# Minibinder mutations against a Dictyostelium DUF6314 protein

The target was a DUF6314 domain-containing protein from Dictyostelium.

Target sequence: MNYYYYTKKKKNEKYLFFRNNPTPSANQILFQSFAGKWSFNRKIVHKSVIDVSQQFTFSTIDKNNNNSNDISIVSGIASFKQLDNDEFSYQYQEEGILKQPDNTTFNISQRYIYRLKDDIISVYFDEKPERLFQTLDFNNSSLAKGHHLCGNDTYDAIYQLISPKEFNLIYSVLGPKKNYKITTTFLKIDDII

Starting binder: MRLTVDARDLSPEERERVRRAVEALARGGARASVIRSMLRVLLASPSPALTVSPVGSRLRRRR

The predicted pose of the binder on its target:
Amino acid sequence: MNYYYYTKKKKNEKYLFFRNNPTPSANQILFQSFAGKWSFNRKIVHKSVIDVSQQFTFSTIDKNNNNSNDISIVSGIASFKQLDNDEFSYQYQEEGILKQPDNTTFNISQRYIYRLKDDIISVYFDEKPERLFQTLDFNNSSLAKGHHLCGNDTYDAIYQLISPKEFNLIYSVLGPKKNYKITTTFLKIDDII
Amino acid sequence: MRLTVDARDLSPEERERVRRAVEALARGGARASVIRSMLRVLLASPSPALTVSPVGSRLRRRR
């Protein structure tokens, strides 16, 4: 099994190492770059008038007749922590503070499982047994797409690698009563302290 | 407090998440407007592990 290492140099210089080191794929590079802790900032845009709340009877009298969008902001810390001494599996964990337009604030947390298998990165709901949420398609680029269908609702993700220390995750959530755009920016936290 | 929630277009997993979240917040004394705000966020995410709770309401707000 032969692997390649690339130096930081951007000129025509190439390093070819033929030994037991595997050649990293784009998906392997992305997966390894996730490891550790990240600060995140998220913007949740509710593109349709409170239709989700109108499905909940107690909100049918909502005074949103002349509103179009609501924006919620989340900030916090996320981590990708190796699972079971397996370098190809992470538990994703995030914790943050959500602020709604009406100044209501919430503590928020969630978890996922990320796995690399057969050069495919997949995201699972963190439950027992785990259940597939999305398969990420990088197609040899710094951009990956994911898709999930839940009933009549679709969850479409775009991962954008900006640098080894910064990436964006953009969700488009569409359904009969849902219309959200959720943009999260992740910035790597240095562990030097 | 009496709350009715229309769950007709929700998946079974979403219905359970909504039920648990509403019950926890109602038990903690949350008003309907707070519960509505929480549900908007809860339903924007597909994660069954998502938890949402009011900030500071778990503290000594009334002892």

All structures and effects on binding described here were computed, and none was measured in an experiment.

## The loop after helix 2 and nearby positions

Trial 1 changed binder Pro46 to Lys. Predicted affinity declined from that of the incumbent, the best design so far and here still the starting binder. The proline had packed on target Phe125, Phe133 and Tyr155, whereas lysine lost Phe133 and reached Cys150. This aromatic cluster probably suited a compact nonpolar ring better than a flexible, charged chain.

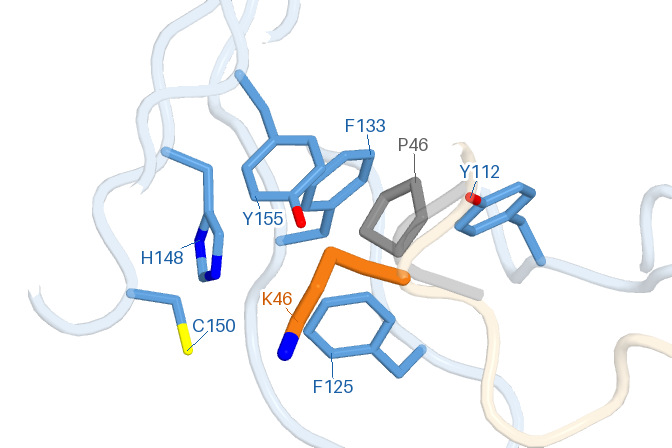
Pro46 to Lys near target Phe125, Phe133 and Tyr155, with the old side chain gray, the new one orange and target residues blue. Each close-up shows one of several predicted models, with close polar atoms joined by dashes; only those that persist from model to model count as bonds in the text.

Trial 2 combined Asp6 to Thr, Ala44 to Ser, Ser47 to His and Val55 to Pro. With these in place, the binder was predicted to underperform the incumbent by far, and it could not be placed reliably. Val55 had made a backbone hydrogen bond with target Thr105, which proline, lacking an amide hydrogen, might have disturbed. The other mutations altered residues resting on target Gln55, Tyr180 and Tyr112, so the cause remained open.

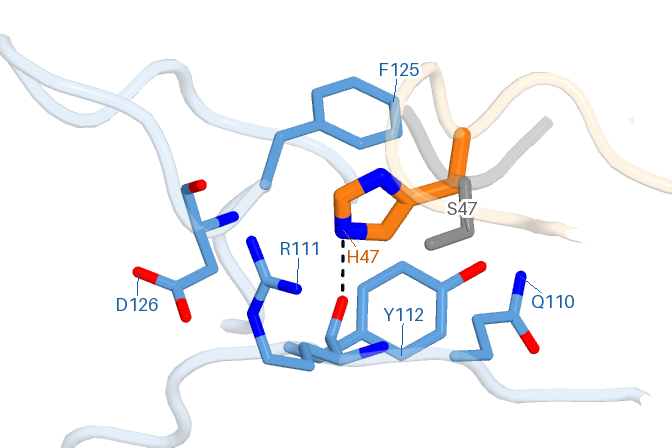
Ser47 to His near target Gln110, Arg111 and Tyr112.

In trial 3, the binder carrying Val5 to Phe showed essentially no change in predicted affinity and was not kept. Valine had packed on target Phe58, while phenylalanine found no lasting partner. Hydrogen bonds appeared from binder Ser37 and Arg40 to target Gln100 and His46, respectively, and may have offset the loss.

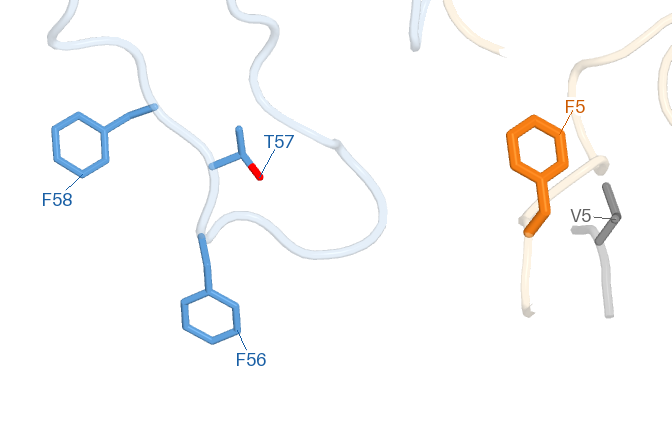
Val5 to Phe near target Phe56, Thr57 and Phe58.

For Ile35 to Asn, in trial 4, the takeaway was that predicted binding deteriorated. Ile35 had no persistent contact with the target, and the variant's position was uncertain, so contacts did not explain the result. Asparagine favors helices poorly and may have unsettled binder helix 2.

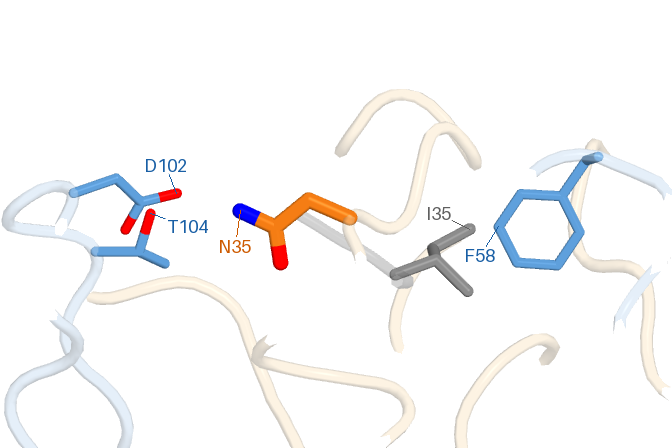
Ile35 to Asn, laid onto the earlier design's pose, near target Phe58, Asp102 and Thr104.

Trial 5 changed Ser45 to Leu, and the variant's computed affinity was lower than the incumbent's. Serine had hydrogen-bonded to target Gln110, while leucine only grazed that residue and Ile182. A polar contact had apparently been given up for very little packing.

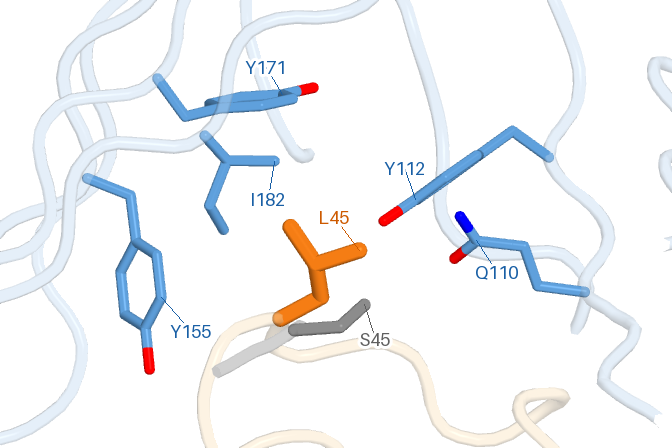
Ser45 to Leu near target Gln110, Tyr112 and Ile182.

Trial 6, Leu43 to Glu, brought a steep predicted decline and left no dependable model of the complex. Leu43 had hydrogen-bonded to target Lys178 through its backbone, which glutamate could in principle also do. The loss therefore suggested a need for the nonpolar side chain, perhaps to support the helix.

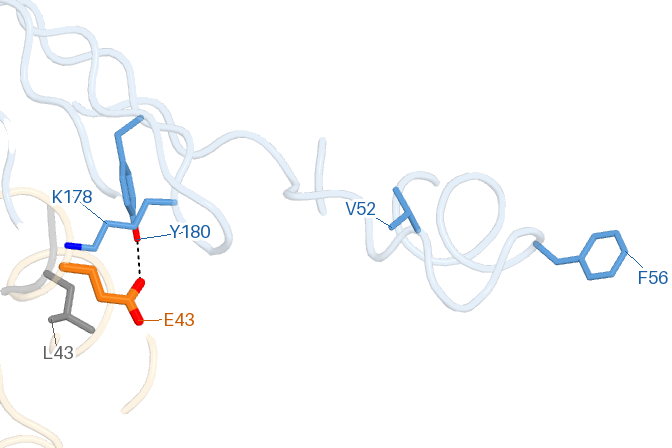
Leu43 to Glu near target Phe56, Lys178 and Tyr180.

## The N-terminal loop and helix 2

With Asp9 to Gly in place for trial 7, the modelled binder appeared to match the incumbent, which was retained. Aspartate had packed on target Lys177 and formed a salt bridge with it, and glycine did neither. Salt bridges between loops often contribute little because water competes for the charges, which may have applied here.

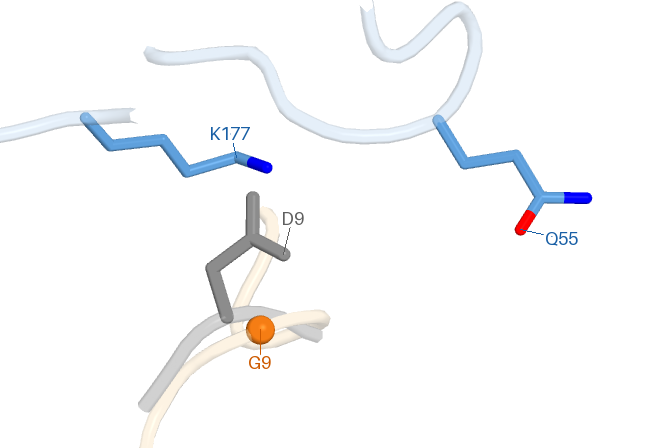
Asp9 to Gly near target Gln55 and Lys177.

In trial 8, the binder carrying Ser11 to Gln, Arg36 to Lys, Leu39 to Tyr and Ala49 to Pro showed a large loss of predicted affinity and no well-defined placement. Ser11 had only brushed target Cys150, but Arg36 and Leu39 had packed on target Phe58, and Ala49 on target Arg111. Proline might have distorted the approach to the binder's strand, although no mutation was isolated.

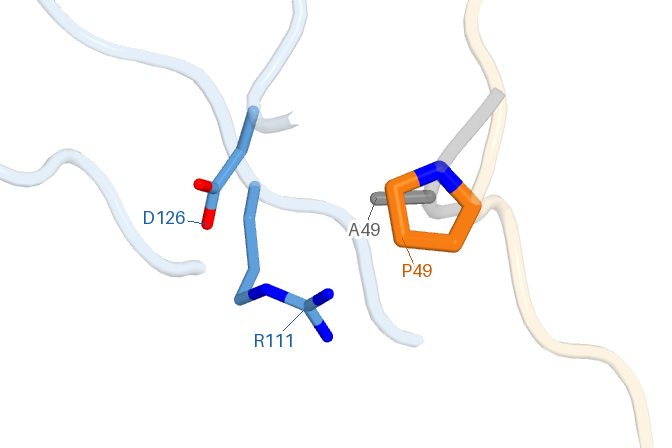
Ala49 to Pro near target Arg111 and Asp126.

Trial 9 joined Leu10 to Val, Ala44 to Leu, Ser45 to Val and Pro48 to Ile. Predicted binding deteriorated sharply, and the arrangement of the complex became uncertain. Like leucine earlier, Val45 lacked the hydroxyl for bonding to target Gln110, while Ile48 replaced a ring that had rested on target Phe125. Either might have contributed.

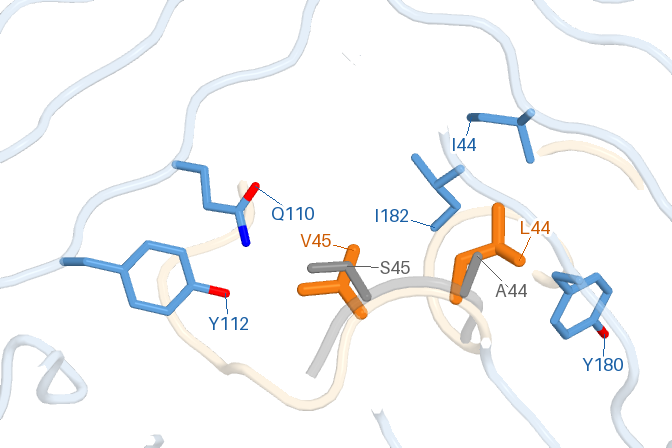
Ala44 to Leu and Ser45 to Val near target Ile44, Gln110 and Tyr180.

Trial 10 paired Ala44 to Leu with Ser53 to Thr. The variant's computed affinity was higher, and it became the incumbent. Alanine had packed only on target Tyr180, whereas leucine also reached target Ile44 and Ile182, apparently filling a hydrophobic patch. Thr53 kept the backbone hydrogen bond with target Asn107, and its branched side chain is well suited to a strand. Nearby, binder Arg40 gained hydrogen bonds to target His46 and Gln100 but lost one to Tyr180. The gain could not be divided between the mutations, but Leu44 alone seemed unlikely to explain trial 9.

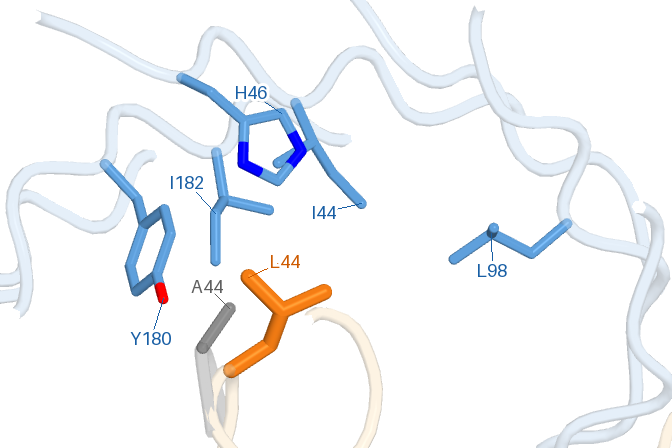
Ala44 to Leu near target Ile44, Tyr180 and Ile182.

## The approach to the binder's strand and surrounding sites

Trial 11, Leu50 to Phe, gave a predicted improvement over the incumbent and was carried forward. Leu50 had lost its contact with target Ile108 in the previous trial and packed only on Gln110. Phenylalanine touched both, so its broad ring probably covered this face of the target strand more fully.

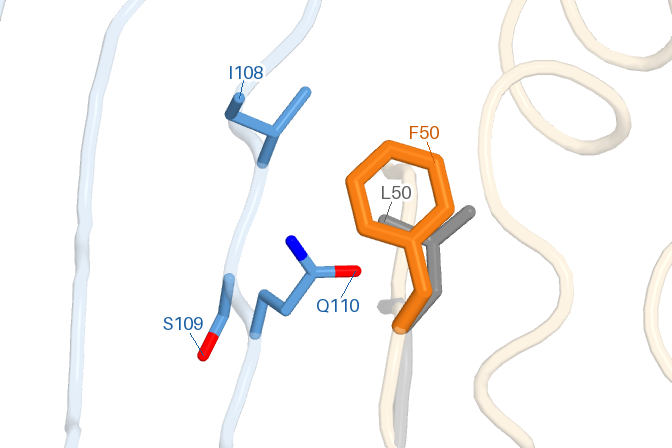
Leu50 to Phe near target Ile108, Ser109 and Gln110.

With Asp9 to Pro, Val41 to Pro, Pro46 to Lys and Phe50 to Gln in trial 12, the binder was predicted to fall far below the incumbent, and its position could not be trusted. Lys46 had already fared worse alone, and Gln50 removed the newly added ring. Pro41 probably strained helix 2 where valine had packed on target Leu98, Gln100 and Phe106. The share of each was unknown.

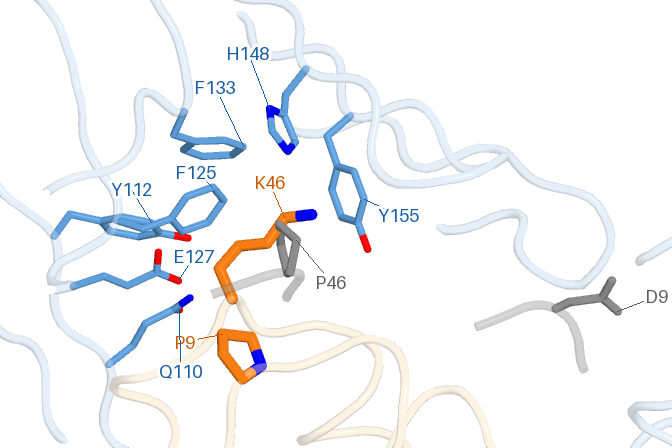
Pro46 to Lys and Asp9 to Pro, with target residues including Phe125, Phe133 and Tyr155.

In trial 13, the binder carrying Arg8 to Ser and Ala49 to Thr showed no appreciable change in predicted affinity, and neither mutation was kept. Ser8 hydrogen-bonded to target Lys177, where arginine had lacked a regular partner. Thr49 preserved the packing on target Arg111, bonded to its backbone and reached Asp126. Binder Glu13 gained a salt bridge to target Arg131 but also approached the like-charged Glu127. The new polar contacts may have merely replaced bonds to water.

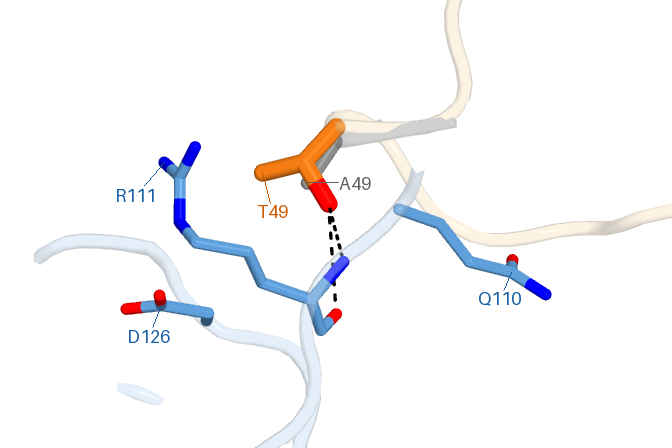
Ala49 to Thr near target Gln110, Arg111 and Asp126.

Trial 14 combined Leu25 to Ala, Arg40 to Gln, Ser47 to Asn and Arg58 to Glu. Predicted binding improved, and all four entered the incumbent. Gln40 gave up a salt bridge with target Asp70 but kept hydrogen bonds to target His46 and Gln100. Asn47 retained the packing on target Tyr112 and Phe125, and added hydrogen bonds to Gln110 and the Arg111 backbone. Where arginine had scarcely met target Thr104, Glu58 packed on it and bonded to the Thr105 backbone. Position 25 had no regular target contact in either form. The new hydrogen bonds offered a plausible explanation, though no single mutation could be credited.

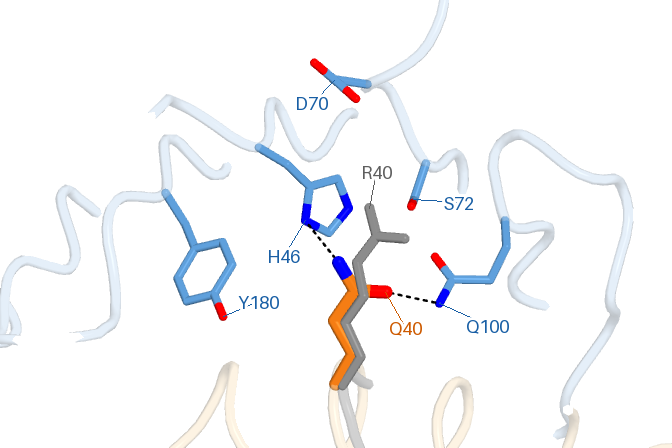
Arg40 to Gln near target His46, Asp70 and Gln100.

## Contacts around target Phe106 and its strand

Trial 15 changed Ser37 to Arg. Computed affinity was about the same, so serine stayed. Arginine formed a salt bridge with target Asp102 and packed on Gln100, Thr104 and Phe106. However, the hydrogen bonds to target Gln100 from both Ser37 and binder Gln40 disappeared, suggesting a roughly even exchange.

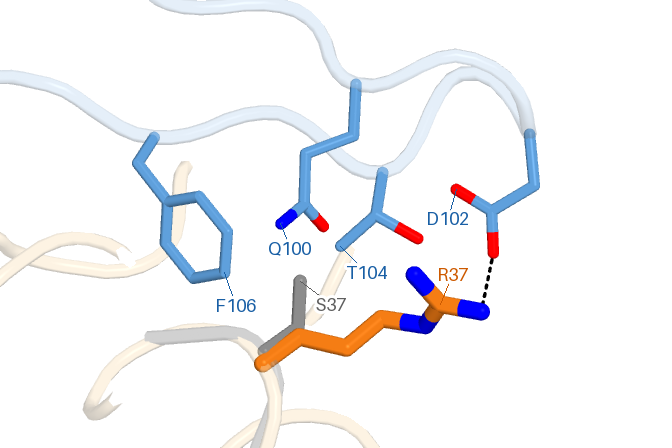
Ser37 to Arg near target Gln100, Asp102 and Phe106.

Trial 16, Thr51 to Arg, produced no real departure from the incumbent's predicted affinity and was not adopted. Both residues made the same backbone hydrogen bond with target Ser109, so the side chain seemed to matter little.

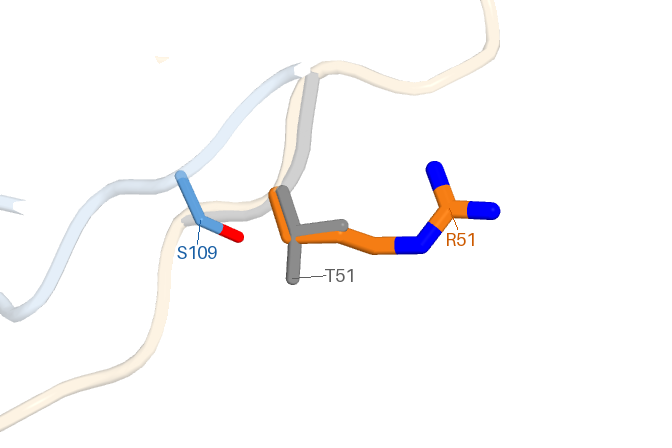
Thr51 to Arg near target Ser109.

With Val55 to Thr in trial 17, the modelled binder appeared to match the incumbent, and valine was retained. The similarly shaped threonine preserved the backbone bond with target Thr105 and the packing on Thr105 and Phe106. Its extra hydrogen bond to Thr105 brought no evident benefit.

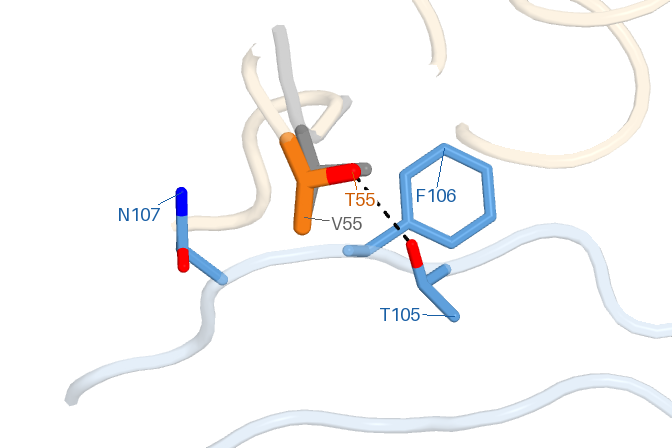
Val55 to Thr near target Thr105, Phe106 and Asn107.

## What the target wants from a binder

The best design came from trial 14 and carried Ala25, Gln40, Leu44, Asn47, Phe50, Thr53 and Glu58. It was predicted to bind far better than the starting binder, with a confidently modelled interface.

Final binder: MRLTVDARDLSPEERERVRRAVEAAARGGARASVIRSMLQVLLLSPNPAFTVTPVGSELRRRR

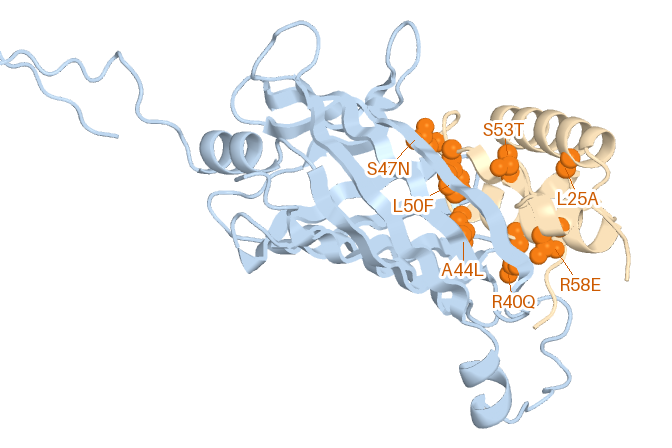
The final complex, with the target pale blue, the binder pale orange and side chains that differ from the start as orange spheres.

The predictions favored a binder whose positions 51, 53 and 55 paired through the backbone with target Ser109, Asn107 and Thr105, with some freedom in side chain at 51 and 55. Around this pairing they favored nonpolar packing: Pro46 in the cluster of target Phe125, Phe133 and Tyr155, an aromatic ring at 50 over target Ile108 and Gln110, and probably leucine at 44 against target Ile44, Tyr180 and Ile182. Binder Val34, Met38, Val41, Val52 and Pro54 surrounded target Phe106, although their individual contributions were untested.

Neutral polar side chains appeared to suit binder positions 40 and 47, facing target His46 and Gln100, and Gln110 and Arg111, respectively. These, like Glu58 beside target Thr104 and Thr105, were supported only as part of a group. Individual salt bridges seemed to count for little.

The predictions argued against lysine at binder position 46, glutamate at 43, asparagine at 35 and leucine in place of Ser45. New prolines in helix 2 or near the paired strand also looked risky, though they were only tried alongside other mutations.